# Side-chain swaps in a minibinder against phenol hydroxylase P5 protein

Target, phenol hydroxylase P5 protein: MSKLIFENNDEEIELEVGASIAEVCEEQGVPFACTEGVCGTCVIEVVEGEDNLTDPTQEEEDFLGPGVTDERLACQCRIKDGTVKVRF

Starting binder: SSAEEEYEKHKDQIDAIMPNLRRIVRRHRELGEADEIRDLLTTALRKVFPAAVVDIIIAMLFS

Structure prediction before any mutation:
Amino acid sequence: MSKLIFENNDEEIELEVGASIAEVCEEQGVPFACTEGVCGTCVIEVVEGEDNLTDPTQEEEDFLGPGVTDERLACQCRIKDGTVKVRF
Amino acid sequence: SSAEEEYEKHKDQIDAIMPNLRRIVRRHRELGEADEIRDLLTTALRKVFPAAVVDIIIAMLFS
Repeated sequence: MSKLIFENNDEEIELEVGASIAEVCEEQGVPFACTEGVCGTCVIEVVEGEDNLTDPTQEEEDFLGPGVTDERLACQCRIKDGTVKVRF
Repeated sequence: SSAEEEYEKHKDQIDAIMPNLRRIVRRHRELGEADEIRDLLTTALRKVFPAAVVDIIIAMLFS
């Protein structure tokens, strides 16, 4: 099991390995203008565990710039394992 | 006008995402990629909002 922690309120959510974090982030209040992950609005800051998220997608590089790993688009992220802490 | 009326219907959602949109635009302008990000955002936002509302949002971001 993997864990996603929101620094905003210290909420901890258990997720299956490889699970998308999009729905949990939206429920916690991350702004989403769309559900398909192509609008660039679901920005989160990765406080800890950036290596535990899947690699940035092309969409993330397009919106956020190449090589950015401390900011991600929640709709594009899956948790690979371990614990990730984010804020927004 | 009617575009502004449509904008007002979406204002709360737009206000929520606008800080992120401004940050994205600023970053790409600093990289000299203003035209590229304008096109990308226009296409993406038209999936969510009516075209008239998108025109307003884009004008706000790039004015």

All structures and outcomes here are computed predictions of the binding interface, not measurements.

## Q13L and L40K

The binder's Gln13, in helix 1, grazes target Phe32 and Ala33, while Leu40, in helix 2, rests against target Asp62 and Phe63. Is a design with leucine at 13 and lysine at 40 a better binder than its parent, the starting sequence?

Prediction: No, it is expected to be a poorer one. It has no reliable pose, but a charged lysine plausibly suits the target's Phe63 ring less well than leucine does.

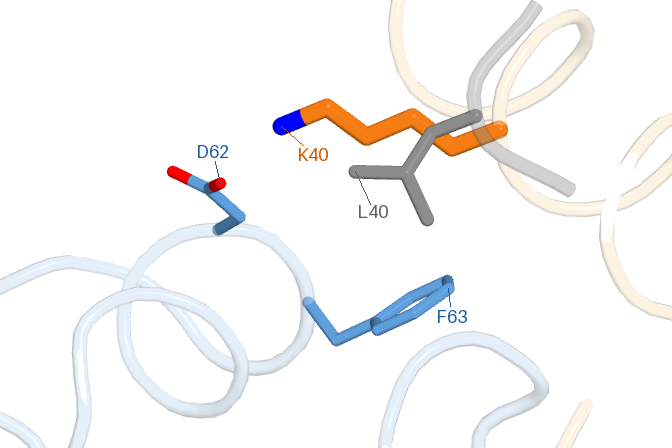
L40K beside target Asp62 and Phe63, with the old side chain gray, the new one orange and target residues blue. Dashes in these pictures mark polar contacts in a single prediction; the text follows the consensus of the predictions, so the two can differ.

## N20T and F49R

Binder Asn20, in helix 1, hydrogen-bonds to the backbone of target Thr41 and touches Val43. The binder's loop residue Phe49 has no steady contact. How do threonine and arginine in their places compare with the parent?

Prediction: The design probably matches the parent, which is kept. Its placement is uncertain, but the tie suggests that Asn20's hydrogen bond is dispensable.

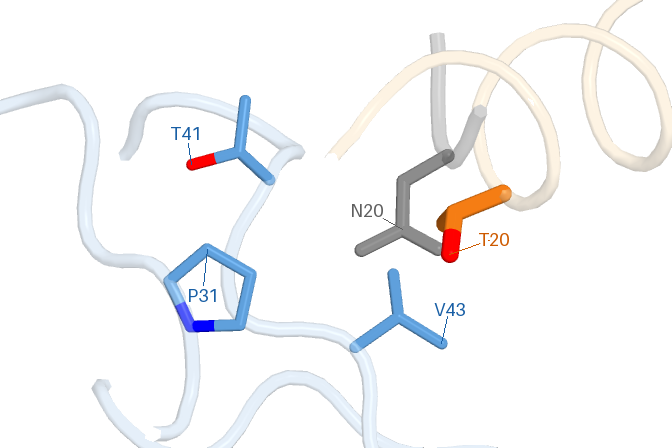
N20T with target Pro31, Thr41 and Val43.

## A16E and L40V

Binder Ala16, in helix 1, just brushes target Pro31 and becomes glutamate. Leu40, lying against target Asp62 and Phe63, becomes valine. Do these swaps raise predicted binding?

Prediction: They don't; they lower it. No dependable pose emerges. The shorter valine may fall short of the target's Phe63, though the new negative charge could also contribute.

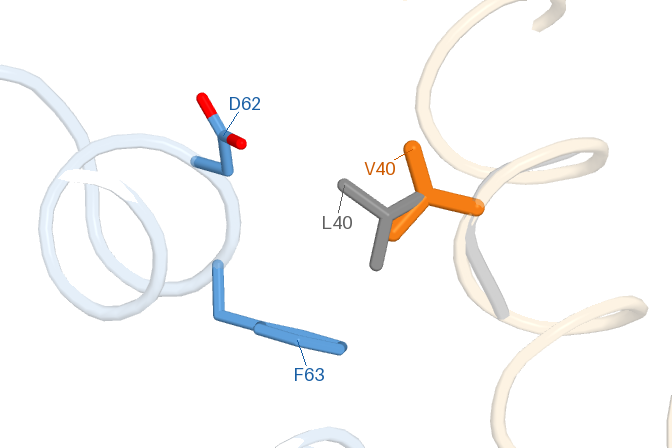
L40V laid onto the parent's pose, beside target Asp62 and Phe63.

## H28W, D35S and V53I

Binder His28, in helix 1, hydrogen-bonds to the target backbone at Asp62 and Phe63. Asp35 and Val53, in binder helices 2 and 3, make no lasting contact. With tryptophan, serine and isoleucine there, is the modelled binding tighter?

Prediction: No, it is about as tight, and the parent stays. Trp28 keeps the bond to target Phe63 and lies against Phe63, Leu64 and Gly65. Its broad ring may make up for the lost bond to Asp62.

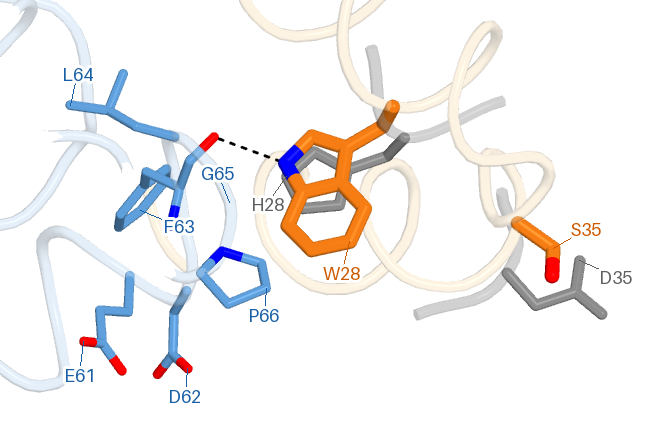
H28W and D35S with the target stretch from Glu61 to Pro66.

## A16I and R23H

In binder helix 1, Ala16 skims target Pro31, and Arg23 forms a salt bridge with target Glu71. Do isoleucine at 16 and histidine at 23 make a better binder?

Prediction: No, the two are computed to be on par, so neither swap is kept. The new contacts are uncertain. Histidine is mostly uncharged, so either the bridge matters little or Ile16 offsets its likely loss.

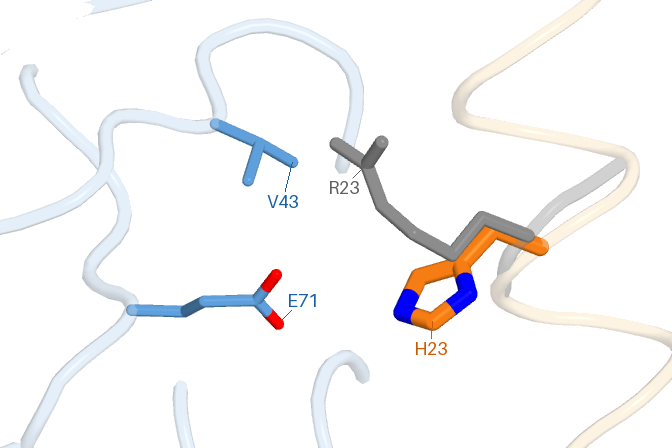
R23H near target Val43 and Glu71.

## R27E and L40V

Binder Arg27, in helix 1, touches target Leu64, hydrogen-bonds to its backbone and forms a salt bridge with Glu71. Binder Leu40 meets target Asp62 and Phe63. What do glutamate at 27 and valine at 40 do to the design?

Prediction: It probably underperforms the parent. No clear pose is found, but glutamate could repel the target's Glu71, and valine again shortens a packing side chain.

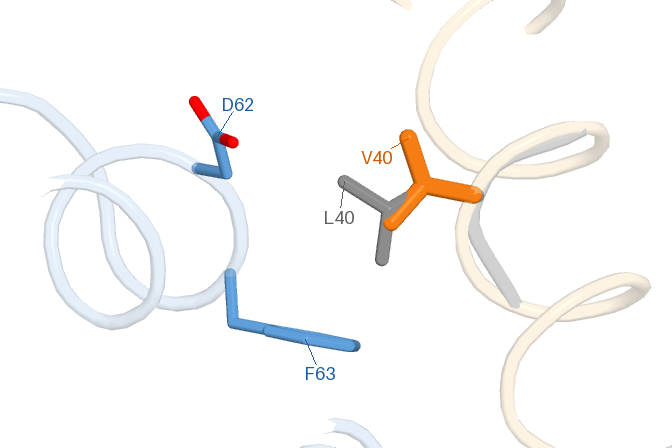
L40V superimposed on the parent's pose, with target Asp62 and Phe63.

## L21F and V48P

Binder Leu21, in helix 1, hardly reaches target Cys39 and Thr41, and the binder's loop residue Val48 sits on target Ala33 and Cys34. Does changing them to phenylalanine and proline raise predicted binding?

Prediction: It does, and this design becomes the parent. Phe21 settles on target Gly40 and Thr41, while Pro48 adds target Cys39 to the loop's contacts. Neighbours shift too: binder Lys47 gains a hydrogen bond to the backbone of target Val38, and binder Asn20 loses its bond to Thr41. Glycine leaves backbone exposed, which may suit a flat ring, and proline may steady the loop, but their effects cannot be separated.

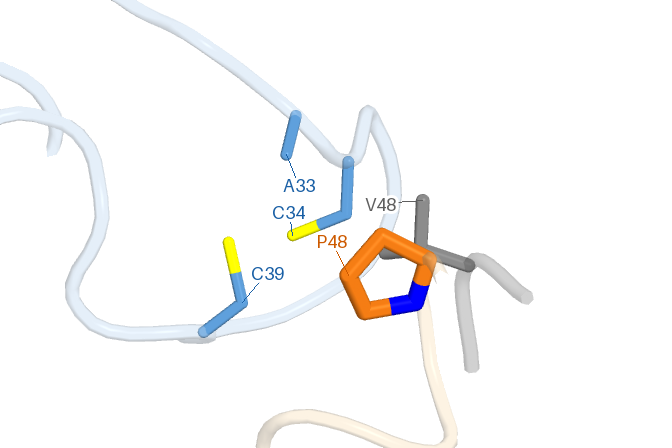
V48P with target Ala33, Cys34 and Cys39.

## F21H and P48H

Binder Phe21 covers target Gly40 and Thr41, and Pro48 nestles against target Ala33, Cys34 and Cys39. Is a version with histidine at both positions a better binder?

Prediction: No, it is expected to be far poorer. With no trustworthy pose to inspect, one inference is that polar rings fit badly where nonpolar side chains lie close against the target.

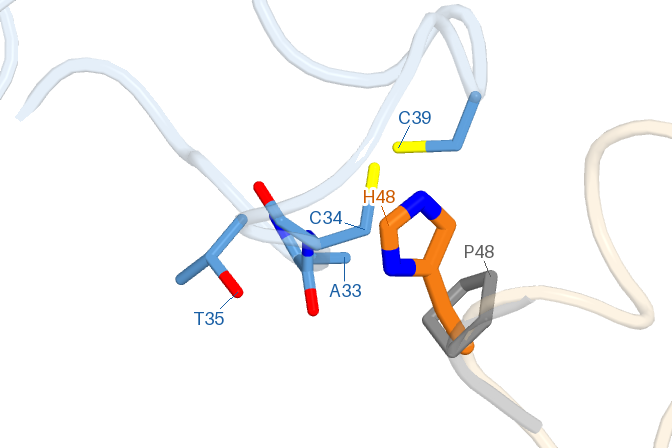
P48H laid onto the parent's pose, with target Ala33, Cys34, Thr35 and Cys39.

## F21L and H28G

Binder Phe21, on target Gly40 and Thr41, returns to leucine. His28, which in this parent bonds to the backbone of target Phe63, becomes glycine. How does the design compare?

Prediction: It probably falls far below the parent, and its pose is unresolved. Both swaps remove contact surface, and the flexible glycine may also loosen helix 1.

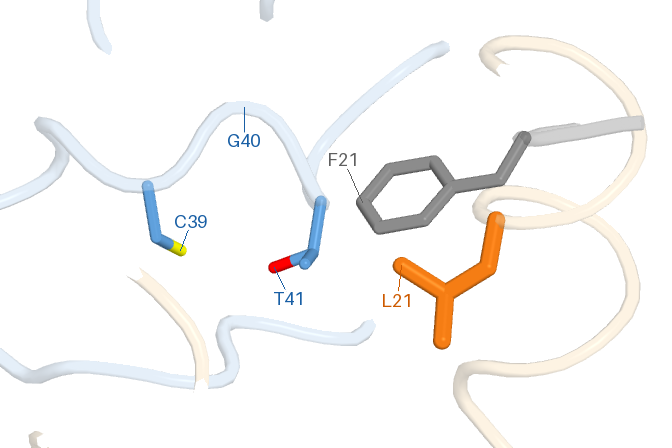
F21L beside target Cys39, Gly40 and Thr41.

## I17L, R23Y and I24N

Along binder helix 1, Ile17 touches target Pro31 and Thr41, Arg23 pairs with target Glu71, and Ile24 leans on target Leu64. Do leucine, tyrosine and asparagine, respectively, raise predicted binding?

Prediction: They don't; they lower it sharply. The binder cannot be placed with confidence. A polar asparagine facing the target's Leu64 is a plausible cause, although either other swap could share the blame.

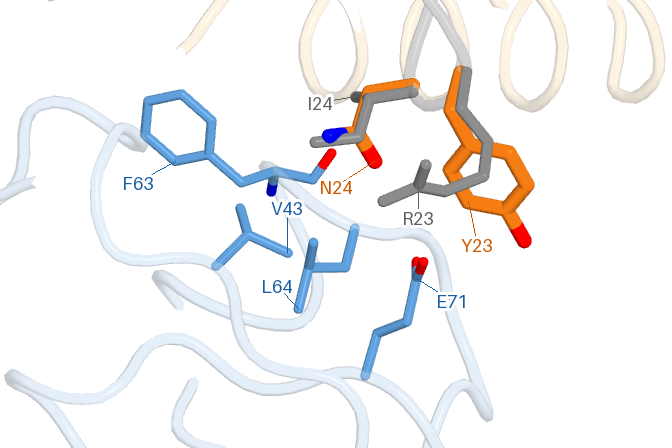
I24N and R23Y overlaid on the parent's pose, with target Val43, Phe63, Leu64 and Glu71.

## H10Y, H28W and L40R

Binder His10, in helix 1, has no regular target partner. His28 bonds to the backbone of target Phe63, and Leu40 presses on target Asp62 and Phe63. With tyrosine, tryptophan and arginine there, is the design expected to bind more tightly?

Prediction: No, less tightly, and without a settled pose. Trp28 is tolerated in an earlier design, so suspicion falls on Arg40, which brings a charge to the target's Phe63 ring.

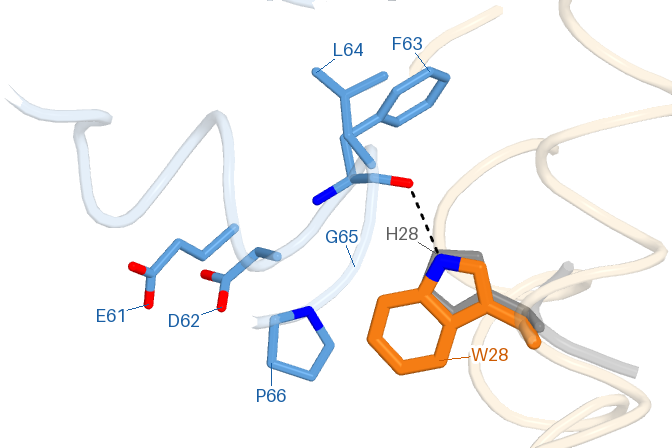
H28W alongside target residues Glu61 through Pro66.

## Q13F, A16R and F21L

Binder Gln13 lightly touches target Phe32 and Ala33, Ala16 grazes target Pro31, and Phe21 lies on target Gly40 and Thr41. Do phenylalanine, arginine and leucine, in that order, give a better binder?

Prediction: No, the modelled binder is poorer. Phe13 spreads over target Pro31, Phe32 and Ala33, while Arg16 and Asn20 gain hydrogen bonds to the target backbone at Gly29 and Thr41. Leu21, however, only brushes target Gly40, so losing that ring may outweigh the additions.

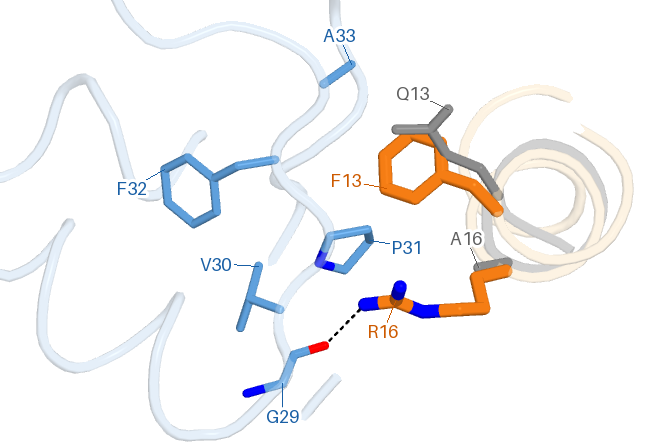
Q13F and A16R with the target stretch from Gly29 to Ala33.

## I24V, L31R and L40T

In binder helix 1, Ile24 contacts target Leu64 and Leu31 skims target Pro66. Binder Leu40 rests on target Asp62 and Phe63. How does the design fare with valine, arginine and threonine at these sites?

Prediction: It probably underperforms the parent by a wide margin. Its contacts are uncertain, but shrinking positions 24 and 40 together may leave the target's Phe63 and Leu64 poorly covered.

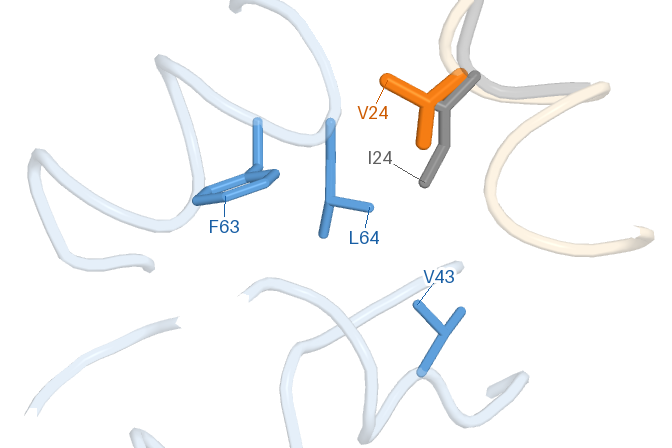
I24V laid onto the parent's pose, near target Val43, Phe63 and Leu64.

## R23M and H28Y

Binder Arg23, salt-bridged to target Glu71, becomes methionine. His28, bonded to the backbone of target Phe63, becomes tyrosine. Does this pair raise predicted binding?

Prediction: It doesn't; it lowers it greatly. Both positions accept other swaps in earlier designs, and there is no reliable pose to explain the difference. Disturbing both polar links at once may be too much.

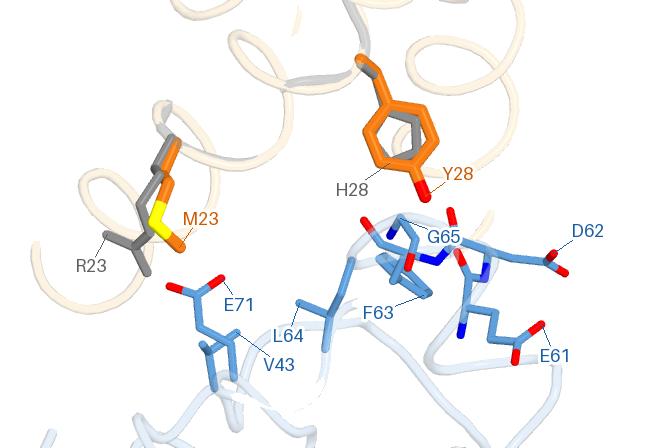
H28Y and R23M overlaid on the parent's pose, with target residues including Val43, Phe63 and Glu71.

## F21L and P48A

Binder Phe21 contacts target Gly40 and Thr41, and Pro48 meets target Ala33, Cys34 and Cys39. With leucine and alanine instead, is the computed binding tighter?

Prediction: No, it is weaker. Leu21 scarcely reaches target Thr41, Ala48 misses target Cys39, and binder Lys47 loses its bond to target Val38. Binder Gln13 and Asn20 gain hydrogen bonds to the target backbone, which apparently do not replace the close fit of the rings.

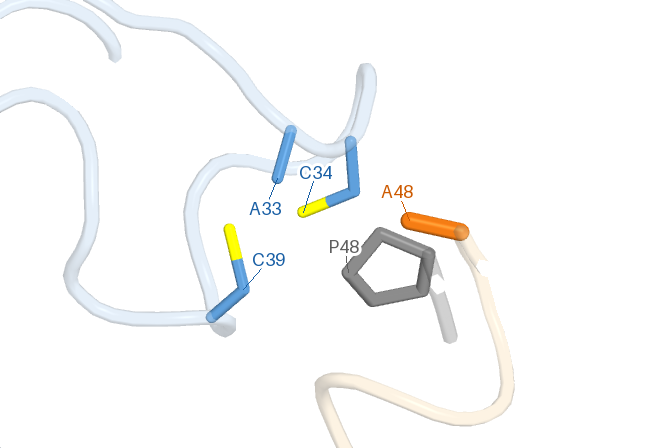
P48A beside target Ala33, Cys34 and Cys39.

## S2P, L41I and A44L

Binder Ser2, at the start of helix 1, makes no steady contact. In helix 2, Leu41 touches target Phe63, and Ala44 touches target Cys39 and Phe63. Do proline, isoleucine and leucine, respectively, make a better binder?

Prediction: Yes, it is expected to be far better, and it becomes the parent. Leu44 reaches target Val38 as well as Cys39 and Phe63. Ile41 stays on Phe63, joined by binder Ile37, while Pro2 has no steady partner. Leucine probably fills hydrophobic space that alanine leaves empty, though no design tests that swap alone.

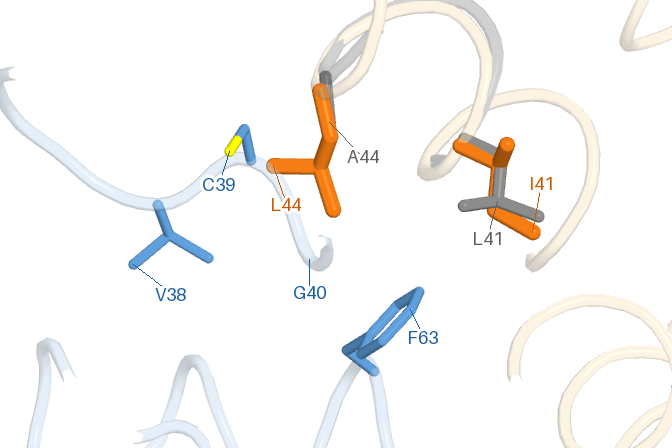
A44L and L41I with target Val38, Cys39, Gly40 and Phe63.

## Q13L and A59S

Binder Gln13 only grazes target Ala33, and Ala59, in helix 3, has no consistent contact. How do leucine at 13 and serine at 59 affect the design?

Prediction: It probably outperforms the parent, and both swaps are kept. Leu13 sits against target Ala33, Ser59 gains no contact, and binder Ile37 slips off target Phe63. Nonpolar packing at 13 is the likelier cause, which also suggests that Lys40 is the liability in the earlier Q13L and L40K design.

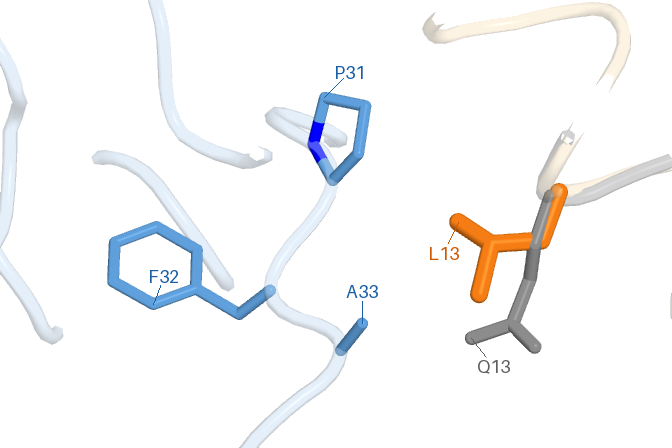
Q13L with target Pro31, Phe32 and Ala33.

## What does this target want from a binder?

The best design overall carries S2P, Q13L, L21F, L41I, A44L, V48P and A59S. Its interface is confidently modelled, and it is predicted to bind far better than the start.

Final binder: SPAEEEYEKHKDLIDAIMPNFRRIVRRHRELGEADEIRDLITTLLRKPFPAAVVDIIISMLFS

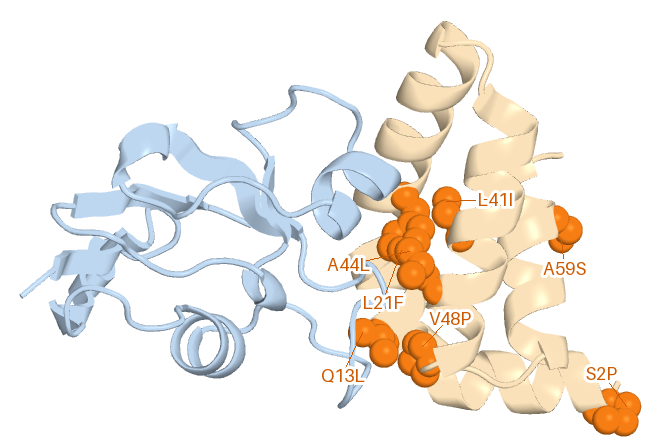
The whole final complex, with the target pale blue, the binder pale orange and side chains that differ from the start as orange spheres.

The predictions favor hydrophobic cover around the target's Phe63, supplied by binder Phe21, Ile24, Leu40, Ile41 and Leu44. An aromatic ring at 21 also covers target Gly40, and leucine at 44 extends to target Val38 and Cys39. Nearby, they favor a compact Pro48 and a nonpolar Leu13 against target Ala33, with Ile17 on target Pro31 and Thr41.

Polar contacts complete the modelled interface. Binder Arg23 and Arg27 offer positive charge to target Glu71, while Arg27, His28 and Lys47 hydrogen-bond to the target backbone at Leu64, Phe63 and Val38, respectively.

Because the swaps come in groups, the warnings are inferences. The predictions disfavor smaller or charged residues at binder position 40, replacing Phe21 or Pro48, shrinking Ile24, reversing the charge at 27, and changing Arg23 and His28 together. They also disfavor trading close nonpolar packing for extra hydrogen bonds.